Editing a minibinder against a four-helix bundle copper-binding protein

The target, a four-helix bundle copper-binding protein from Cytophagales: METMQHNQTHADTCFACVEACERCLTACLEMGASDSKGHNMTACMKLCRDCADFCMMCGRLDARGSAFSSQFMALCADVCDACAEECEKHAAHHAHCKACADACRACAEECRKMAGTD

The starting design, a 72-residue minibinder: MSREEELARRKEEADRSFDEFAERFRREGRPLTPEVFREFVRLFRRYFAVMREFGGPEGVREALRRVREFLS

Backbone model:
């Protein structure tokens, strides 16, 4: 009962991270590979894409109640931290990067909590 | 030994350790069980940390490419 509700809540956090990463990636693509001041956004774009993919799988495994979910969360947390670190370099200048970094940090923390219960 | 040489050596060693695990798993024909996946994740997180710390964003992307290959 409560396990299903907690799984749903964790999956919601994963999918919020997916959305933030996709919005950040899209915003970067619309600006081109460099922002208006010539800052290189390529690494941020590529990591947002990777992070979105991993968070999507994390949420799907959690929603399925998969036996692989706990260990994938540990992996996903590392990916989210790496993505957040890159996005934070651009957060002062780009609201979407700030939002992505915040969502990634939240997702990583949630993933570590859930992975540690197993 | 230069810093670059030390980094290359550590990355090569991490690459080798991960490759040996992946090849052993495939050679043995074992199904991907949660226990096997637990060991994979443990090894990968150590490798990922090395690649991230010494390769930055490019190291992270390379490590994630290797995960996709292993899981495919």
């Amino acid at each position: 009962m409560e396990t299903m509700q907690h799984n749903q809540t964790h999956a919601d956090t994963c999918f919020a991270c997916v959305e933030a990463c996709e919005r950040c990636l899209t915003a970067c693509l619309e600006m081109g590979a460099s922002d208006s001041k010539g800052h290189n956004m390529t690494a941020c774009m590529k990591l947002c894409r990777d992070c979105a993919d991993f968070c999507m799988m994390c949420g799907r495994l959690d929603a399925r109640g998969s036996a692989f979910s706990s260990q994938f969360m540990a992996l996903c947390a590392d990916v989210c931290d790496a993505c957040a670190e890159e996005c934070e370099k651009h957060a002062a200048h780009h609201a979407h990067c700030k939002a992505c970094a915040d969502a990634c940090r939240a997702c990583a923390e949630e993933c570590r909590k859930m992975a540690g219960t197993d | 030994m230069s810093r670059e040489e030390e980094l290359a050596r550590r990355k090569e060693e991490a690459d080798r350790s991960f490759d040996e695990f992946a090849e052993r798993f495939r050679r043995e024909g074992r199904p991907l069980t949660p226990e096997v996946f637990r060991e994979f994740v443990r090894l990968f997180r150590r490798y990922f940390a090395v690649m991230r710390e010494f390769g930055g964003p490019e190291g992270v992307r390379e490590a994630l490419r290797r995960v996709r290959e292993f899981l495919s």

The site was a largely helical face of the target, with hydrophobic L47, F54, F68, F72, L75 and V79 among charged K46, D50, D78 and E85. Binder helix 2 ran from target F68 to E85, presenting F37, V41, F44, R45, F48 and R52. Binder helix 3 lay across target A43, K46, L47, D50 and F54.

All structures and outcomes here are computed predictions, not experimental results. Each mutant was made from, and compared with, the best design so far, called the baseline. Edits always refer to binder residues.

Once F37->R + R38->D + R52->K was introduced, the predicted interaction weakened. Binder F37 had nestled against target F68, Q71 and F72, whereas arginine only grazed target A67. Binder D38 lost touch with target Q71, though K52 kept the salt bridge to target E85. Trading an aromatic ring for a charge beside two phenylalanines was probably costly.

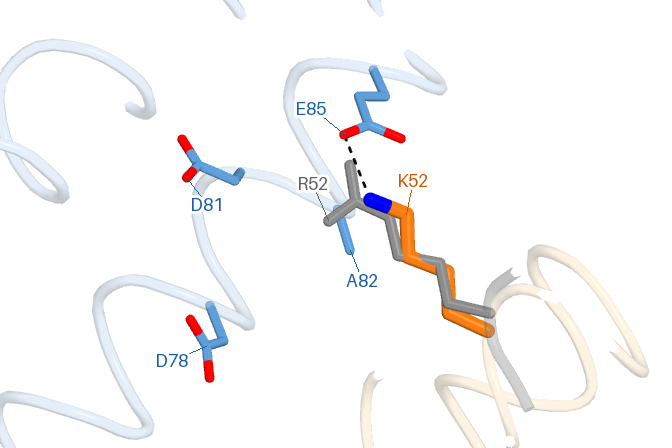
R52->K near target D81, A82 and E85, with the old side chain gray, the new one orange and target residues blue. Only one of the repeated predictions is pictured each time, with dashes for its possible hydrogen bonds; only those that persist from model to model count as bonds in the text.

In this binder, R38->K + G55->A + V60->A boosted predicted binding, and the mutant became the baseline. Binder K38 still met target Q71, A55 made no steady contact, and A60 only brushed target L47 and A82, where valine had rested. The contacts do not explain the gain, although alanine favors helices more than glycine or valine does.

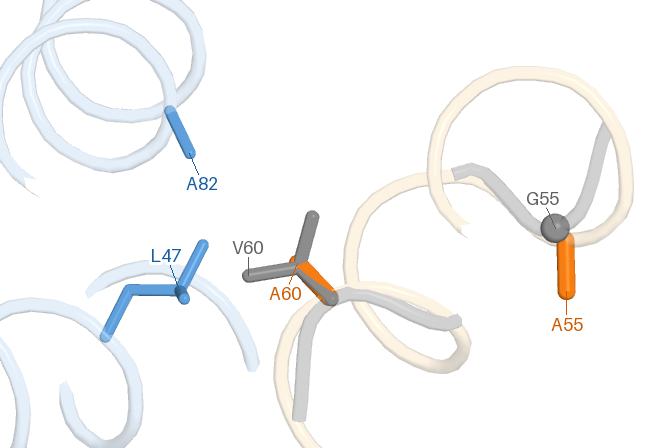
V60->A and G55->A, with target L47 and A82.

The predicted consequence of E4->Q + R65->A + V67->L was weakened binding. Binder positions 4 and 65 had no steady target contact before or after. Leucine at 67 leaned on target F54 as valine had, and binder R45 gained contact with target L75. Nothing here accounts for the decline.

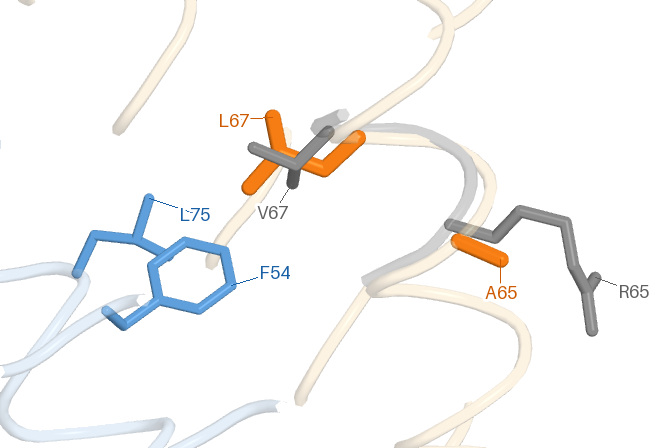
V67->L and R65->A, with target F54 and L75.

Predicted binding under K38->R + P57->E + R61->E was severely impaired, and the complex could not be modelled with confidence. Arginine at 38 merely restored the starting residue. Binder P57 had touched target A43 and E86, so glutamate there may have repelled E86. Binder R61 had sat near the positive target K46 and R49, but reversing its charge did not rescue this combination.

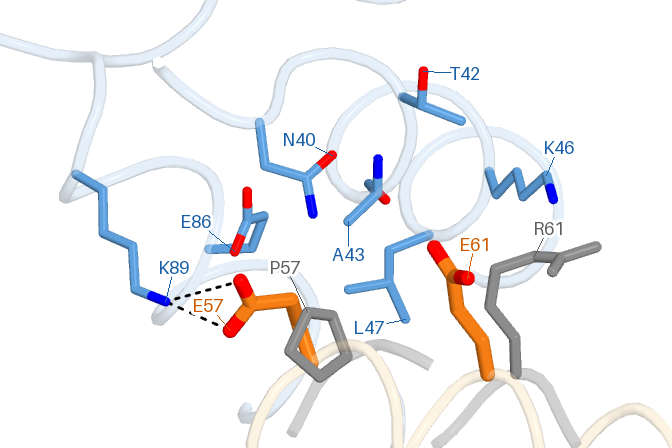
P57->E and R61->E, with target A43, K46, L47 and E86.

Next came T33->I + L64->H + R68->G, predicted to be a far looser binder than the baseline, with no reliable placement. Binder T33 had only skimmed target F68, but L64 had lain against target D50, F54 and V79, and R68 had formed salt bridges with target D50 and D53. Histidine is more polar than leucine, and glycine has no side chain, so helix 3 plausibly lost much of its hold.

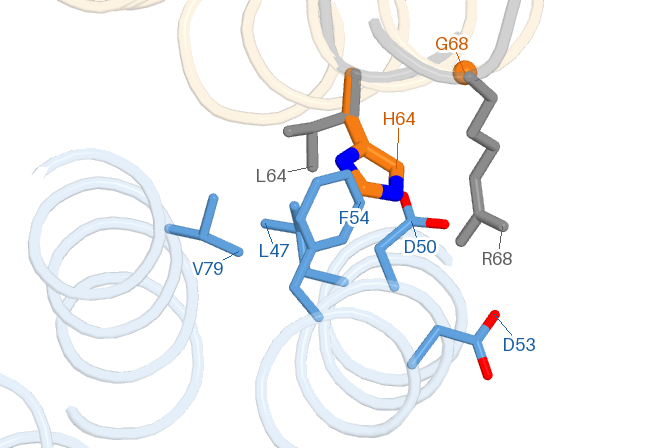
L64->H and R68->G laid onto the earlier design's pose, with target D50, D53, F54 and V79.

Swapped into the baseline, K38->S + R45->N + P57->R sharply impaired predicted binding and left the pose uncertain. Binder R45 had paired with target D78, which a short, neutral asparagine cannot do as a salt bridge. Serine also shortened the binder side chain at target Q71, and arginine added bulk beside target A43. Any of these could have contributed.

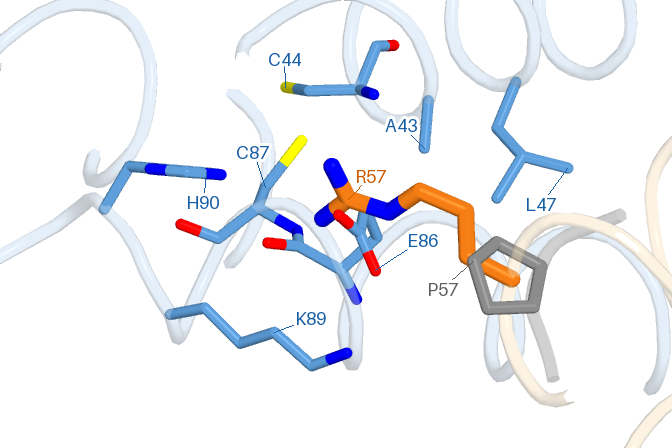
P57->R laid onto the earlier design's pose, with target A43, L47, E86 and K89.

With F25->Y + R61->L + V67->L introduced, the predicted interaction strengthened, giving a new baseline. Leucine at 61 kept contact with target K46 and L47, added A43, and removed a positive charge near target K46 and R49. Binder Y25 had no steady contact and L67 stayed on target F54, while binder R68 lost its bridge to target D53. Since V67->L had also appeared in a losing mutant, relief of repulsion at 61 is the likeliest explanation, though it was not isolated.

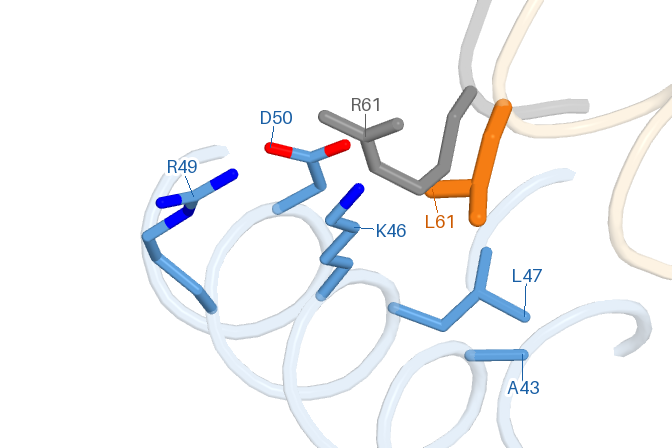
R61->L, with target A43, K46, L47, R49 and D50.

In this binder, F37->Y + F48->N + R52->M greatly reduced predicted binding, and no trustworthy pose emerged. Binder F48 had covered target D78, V79 and A82, a surface that small, polar asparagine would struggle to fill. Methionine could not replace the salt bridge from binder R52 to target E85, and tyrosine added a hydroxyl to the ring beside target F68 and F72.

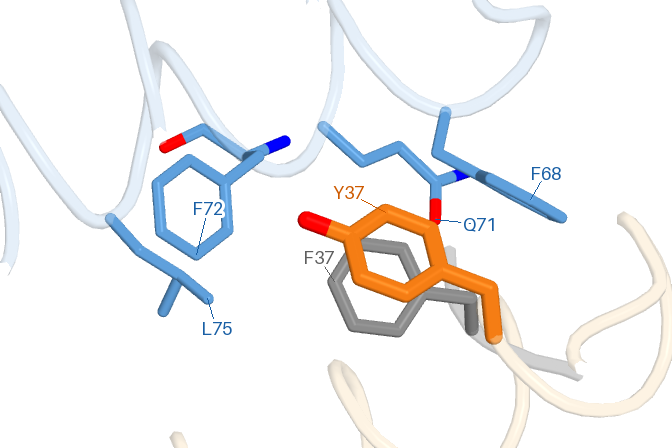
F37->Y, with target F68, Q71, F72 and L75.

The expected consequence of F37->Y + V41->E + R52->N was much weaker binding, without a dependable pose. This mutant kept binder F48 but again gave up the positive charge facing target E85. It also replaced binder V41, which had rested on target Q71, with a carboxylate that may sit poorly so close to the hydrophobic patch.

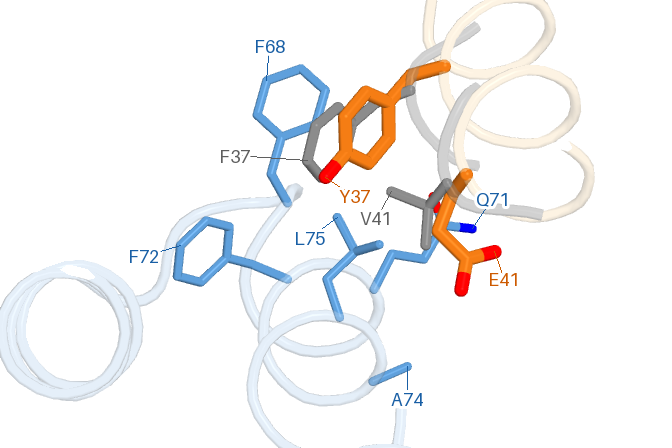
F37->Y and V41->E, with target F68, Q71, F72 and L75.

Modelled binding under R52->A + A60->Q + L61->T was impaired. Alanine at 52 lost the contacts with target D81, A82 and E85. Binder T61 kept target K46 and L47 but no longer reached A43. Binder Q60 settled against target A82 and R68 regained its bridge to target D53, but these gains apparently did not cover the losses.

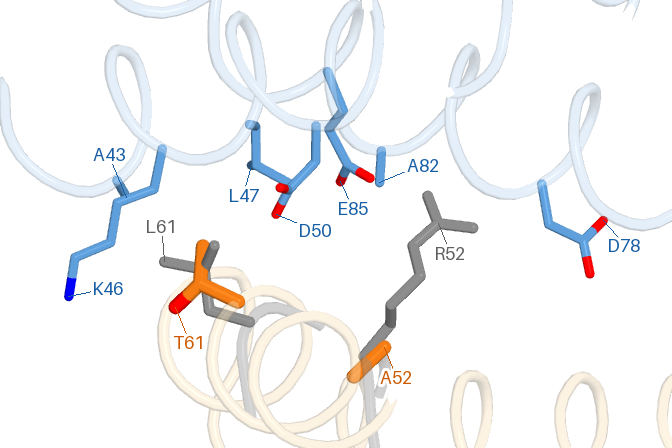
L61->T and R52->A, with target A43, K46, L47, A82 and E85.

The mutant F37->Y + V41->H + L61->Q was predicted to bind far more loosely than the baseline, and its placement was unreliable. All three edits added polarity to nonpolar binder side chains, which had faced target F68 and F72, Q71, and A43 and L47, respectively. F37->Y had now appeared repeatedly in heavy losses, but never alone, so its share remained unknown.

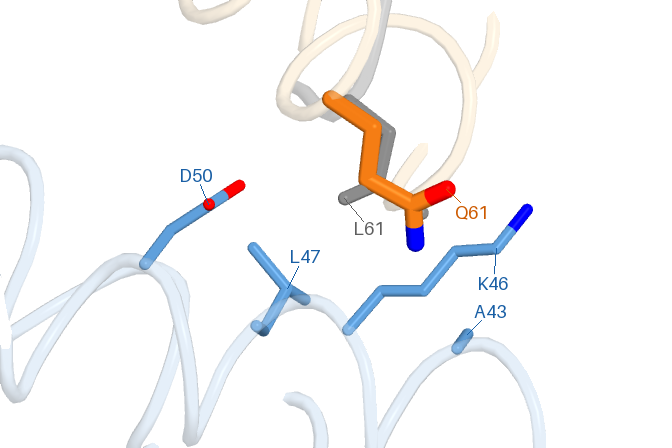
L61->Q, with target A43, K46, L47 and D50.

Placed in the baseline, P34->L + V41->I + F48->Y strongly impaired predicted binding and gave no convincing pose. The edits look mild, but each enlarged a binder side chain already touching the target: P34 at target F68, V41 at target Q71, and F48 at target D78, V79 and A82. Helix 2 may have had little room to spare.

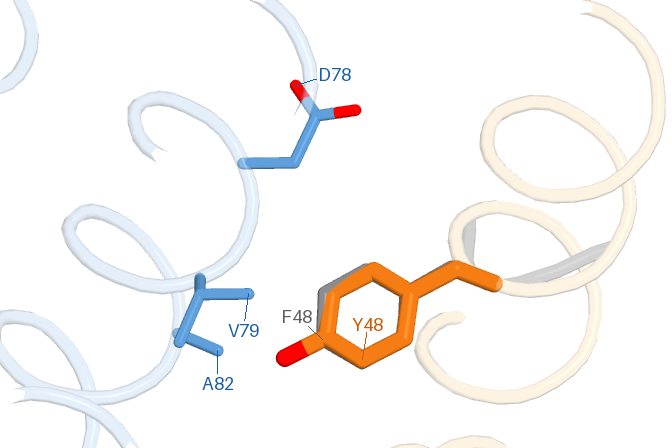
F48->Y, with target D78, V79 and A82.

Once L32->E + E58->L + L61->K was introduced, the predicted interaction weakened greatly and the binder's position became doubtful. Binder E58 had scarcely reached target A43. Lysine at 61 brought back a positive charge near target K46 and R49, and glutamate replaced the binder leucine that had lain on target F68. Both look like poor chemical matches.

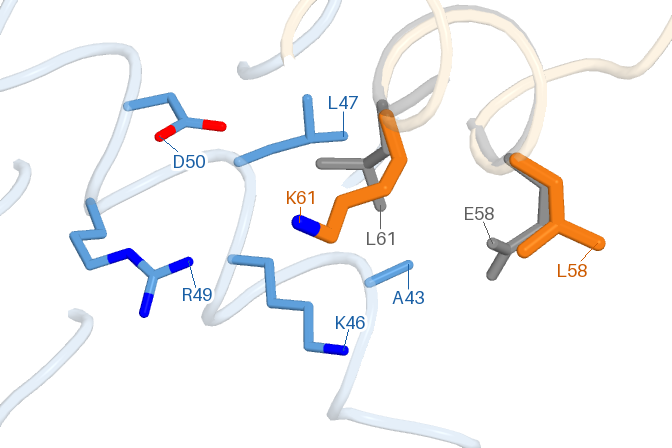
L61->K and E58->L, with target A43, K46, L47 and R49.

In this binder, A22->V + F40->M + R68->Y boosted predicted binding, and this mutant was carried forward as the baseline. Binder R68 had offered a salt bridge to target D50. Tyrosine hydrogen-bonded to D50 instead and also lay against it and target F54, suiting a spot where polar and aromatic surfaces meet. Binder L32 lost contact with target F68. Binder V22 and M40 made no steady target contact but may have helped through the fold.

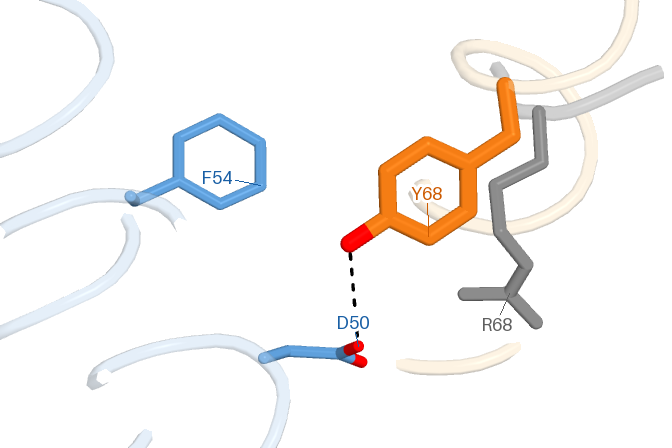
R68->Y, with target D50 and F54.

The predicted consequence of V41->S + R52->H + L61->W was greatly weakened binding. Binder H52 kept target A82 but lost D81 and the bridge to E85. Binder W61 touched only target K46, leaving A43 and L47, so a larger hydrophobic side chain did not mean a better fit. Binder S41 contacted target L75 instead of Q71, and binder R65 ended up near the like-charged target R49.

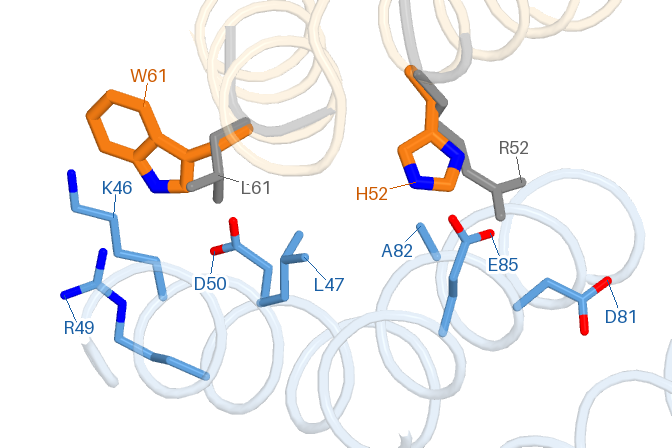
L61->W and R52->H, with target K46, L47, A82 and E85.

Computed binding under P34->E + P57->A + Y68->R was impaired. The binder prolines had fitted against target A67 and F68, and target A43 and E86, while their replacements made only glancing contact. Arginine at 68 restored the salt bridge to target D50 but gave up target F54. That agrees with a preference for tyrosine, though the proline edits could also explain the loss.

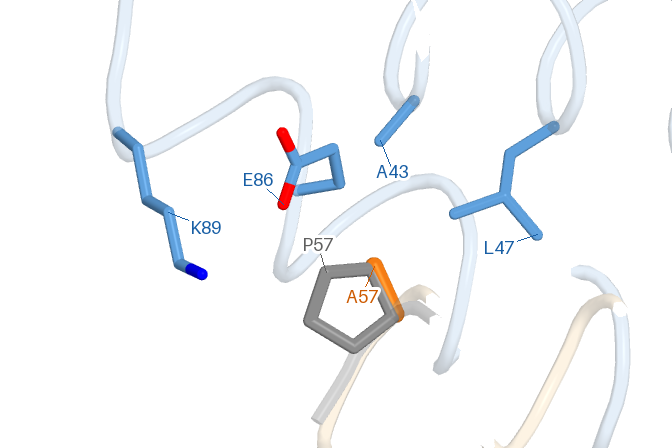
P57->A, with target A43, L47, E86 and K89.

The combination P34->V + K38->N + L67->W was predicted to be a looser binder than the baseline. Each new residue kept its predecessor's target partners: A67 and F68, Q71, and F54 and L75, respectively. Elsewhere, binder F37 slipped off target Q71 and R45 lost its packing against target D78, while other contacts formed. A shift of helix 2 is possible, but the contacts give no clear cause.

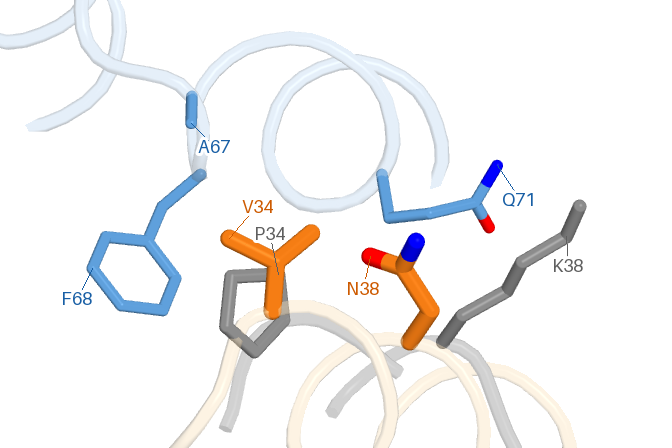
P34->V and K38->N, with target A67, F68 and Q71.

Swapped into the baseline, R52->F + A60->F + L67->F severely impaired predicted binding. Binder F60 spread over target L47, D78, V79 and A82, while binder F48 lost D78 and V79, and binder F44 lost target L75. The new ring probably crowded out existing contacts. Binder F52 touched target E85 without a salt bridge, and F67 kept target F54 and L75.

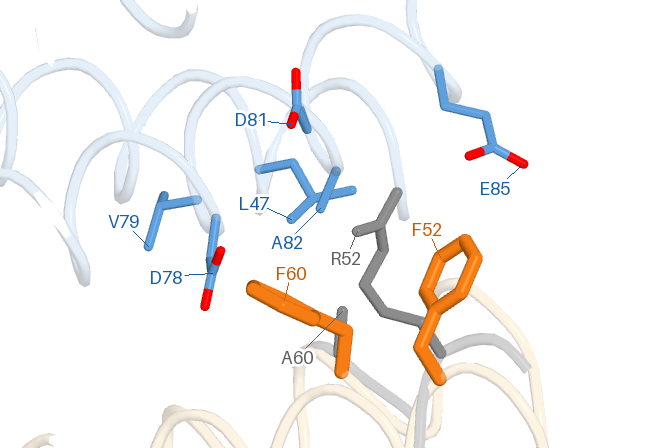
A60->F and R52->F, with target L47, D78, V79, A82 and E85.

The best design overall was the baseline reached with A22->V + F40->M + R68->Y, which also carried R38->K + G55->A + V60->A and F25->Y + R61->L + V67->L. It was predicted to bind far better than the starting design, and its interface was modelled with confidence.

Its sequence: MSREEELARRKEEADRSFDEFVERYRREGRPLTPEVFKEMVRLFRRYFAVMREFAGPEGALEALRRLYEFLS

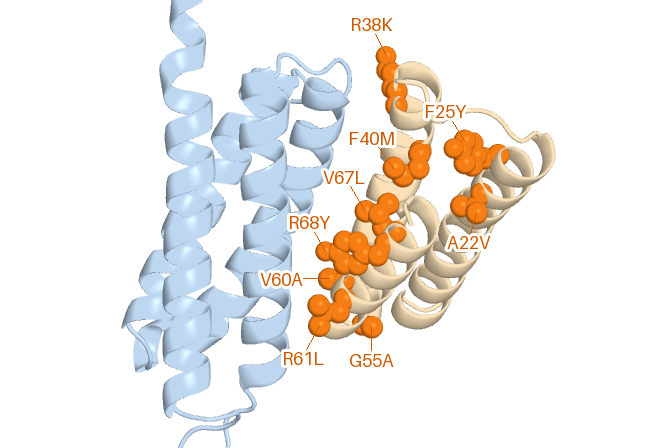
The final complex, with the target pale blue, the binder pale orange and side chains that differ from the start as orange spheres.

Because edits came in groups, preferences at single positions are inferences. On binder helix 2, the predictions favor nonpolar side chains that fit closely: P34 and F37 at the patch around target F68, V41 at target Q71, F44 at target L75, and F48 over target V79 and A82. They also favor arginines at binder 45 and 52, paired with target D78 and E85. Every mutant that replaced binder F37, V41, F48 or R52 fared worse.

On binder helix 3, the predictions favor P57 by target A43, a small residue at 60, and leucine at 61 against target A43, K46 and L47. Leucines at binder 64 and 67 cover target F54, and tyrosine at 68 serves both F54 and D50. The changes to avoid, on these predictions, are positive charge near target K46 and R49, charged or polar replacements along the hydrophobic surface, loss of the helix 2 salt bridges, and bulky rings at binder 60, 61 or 67.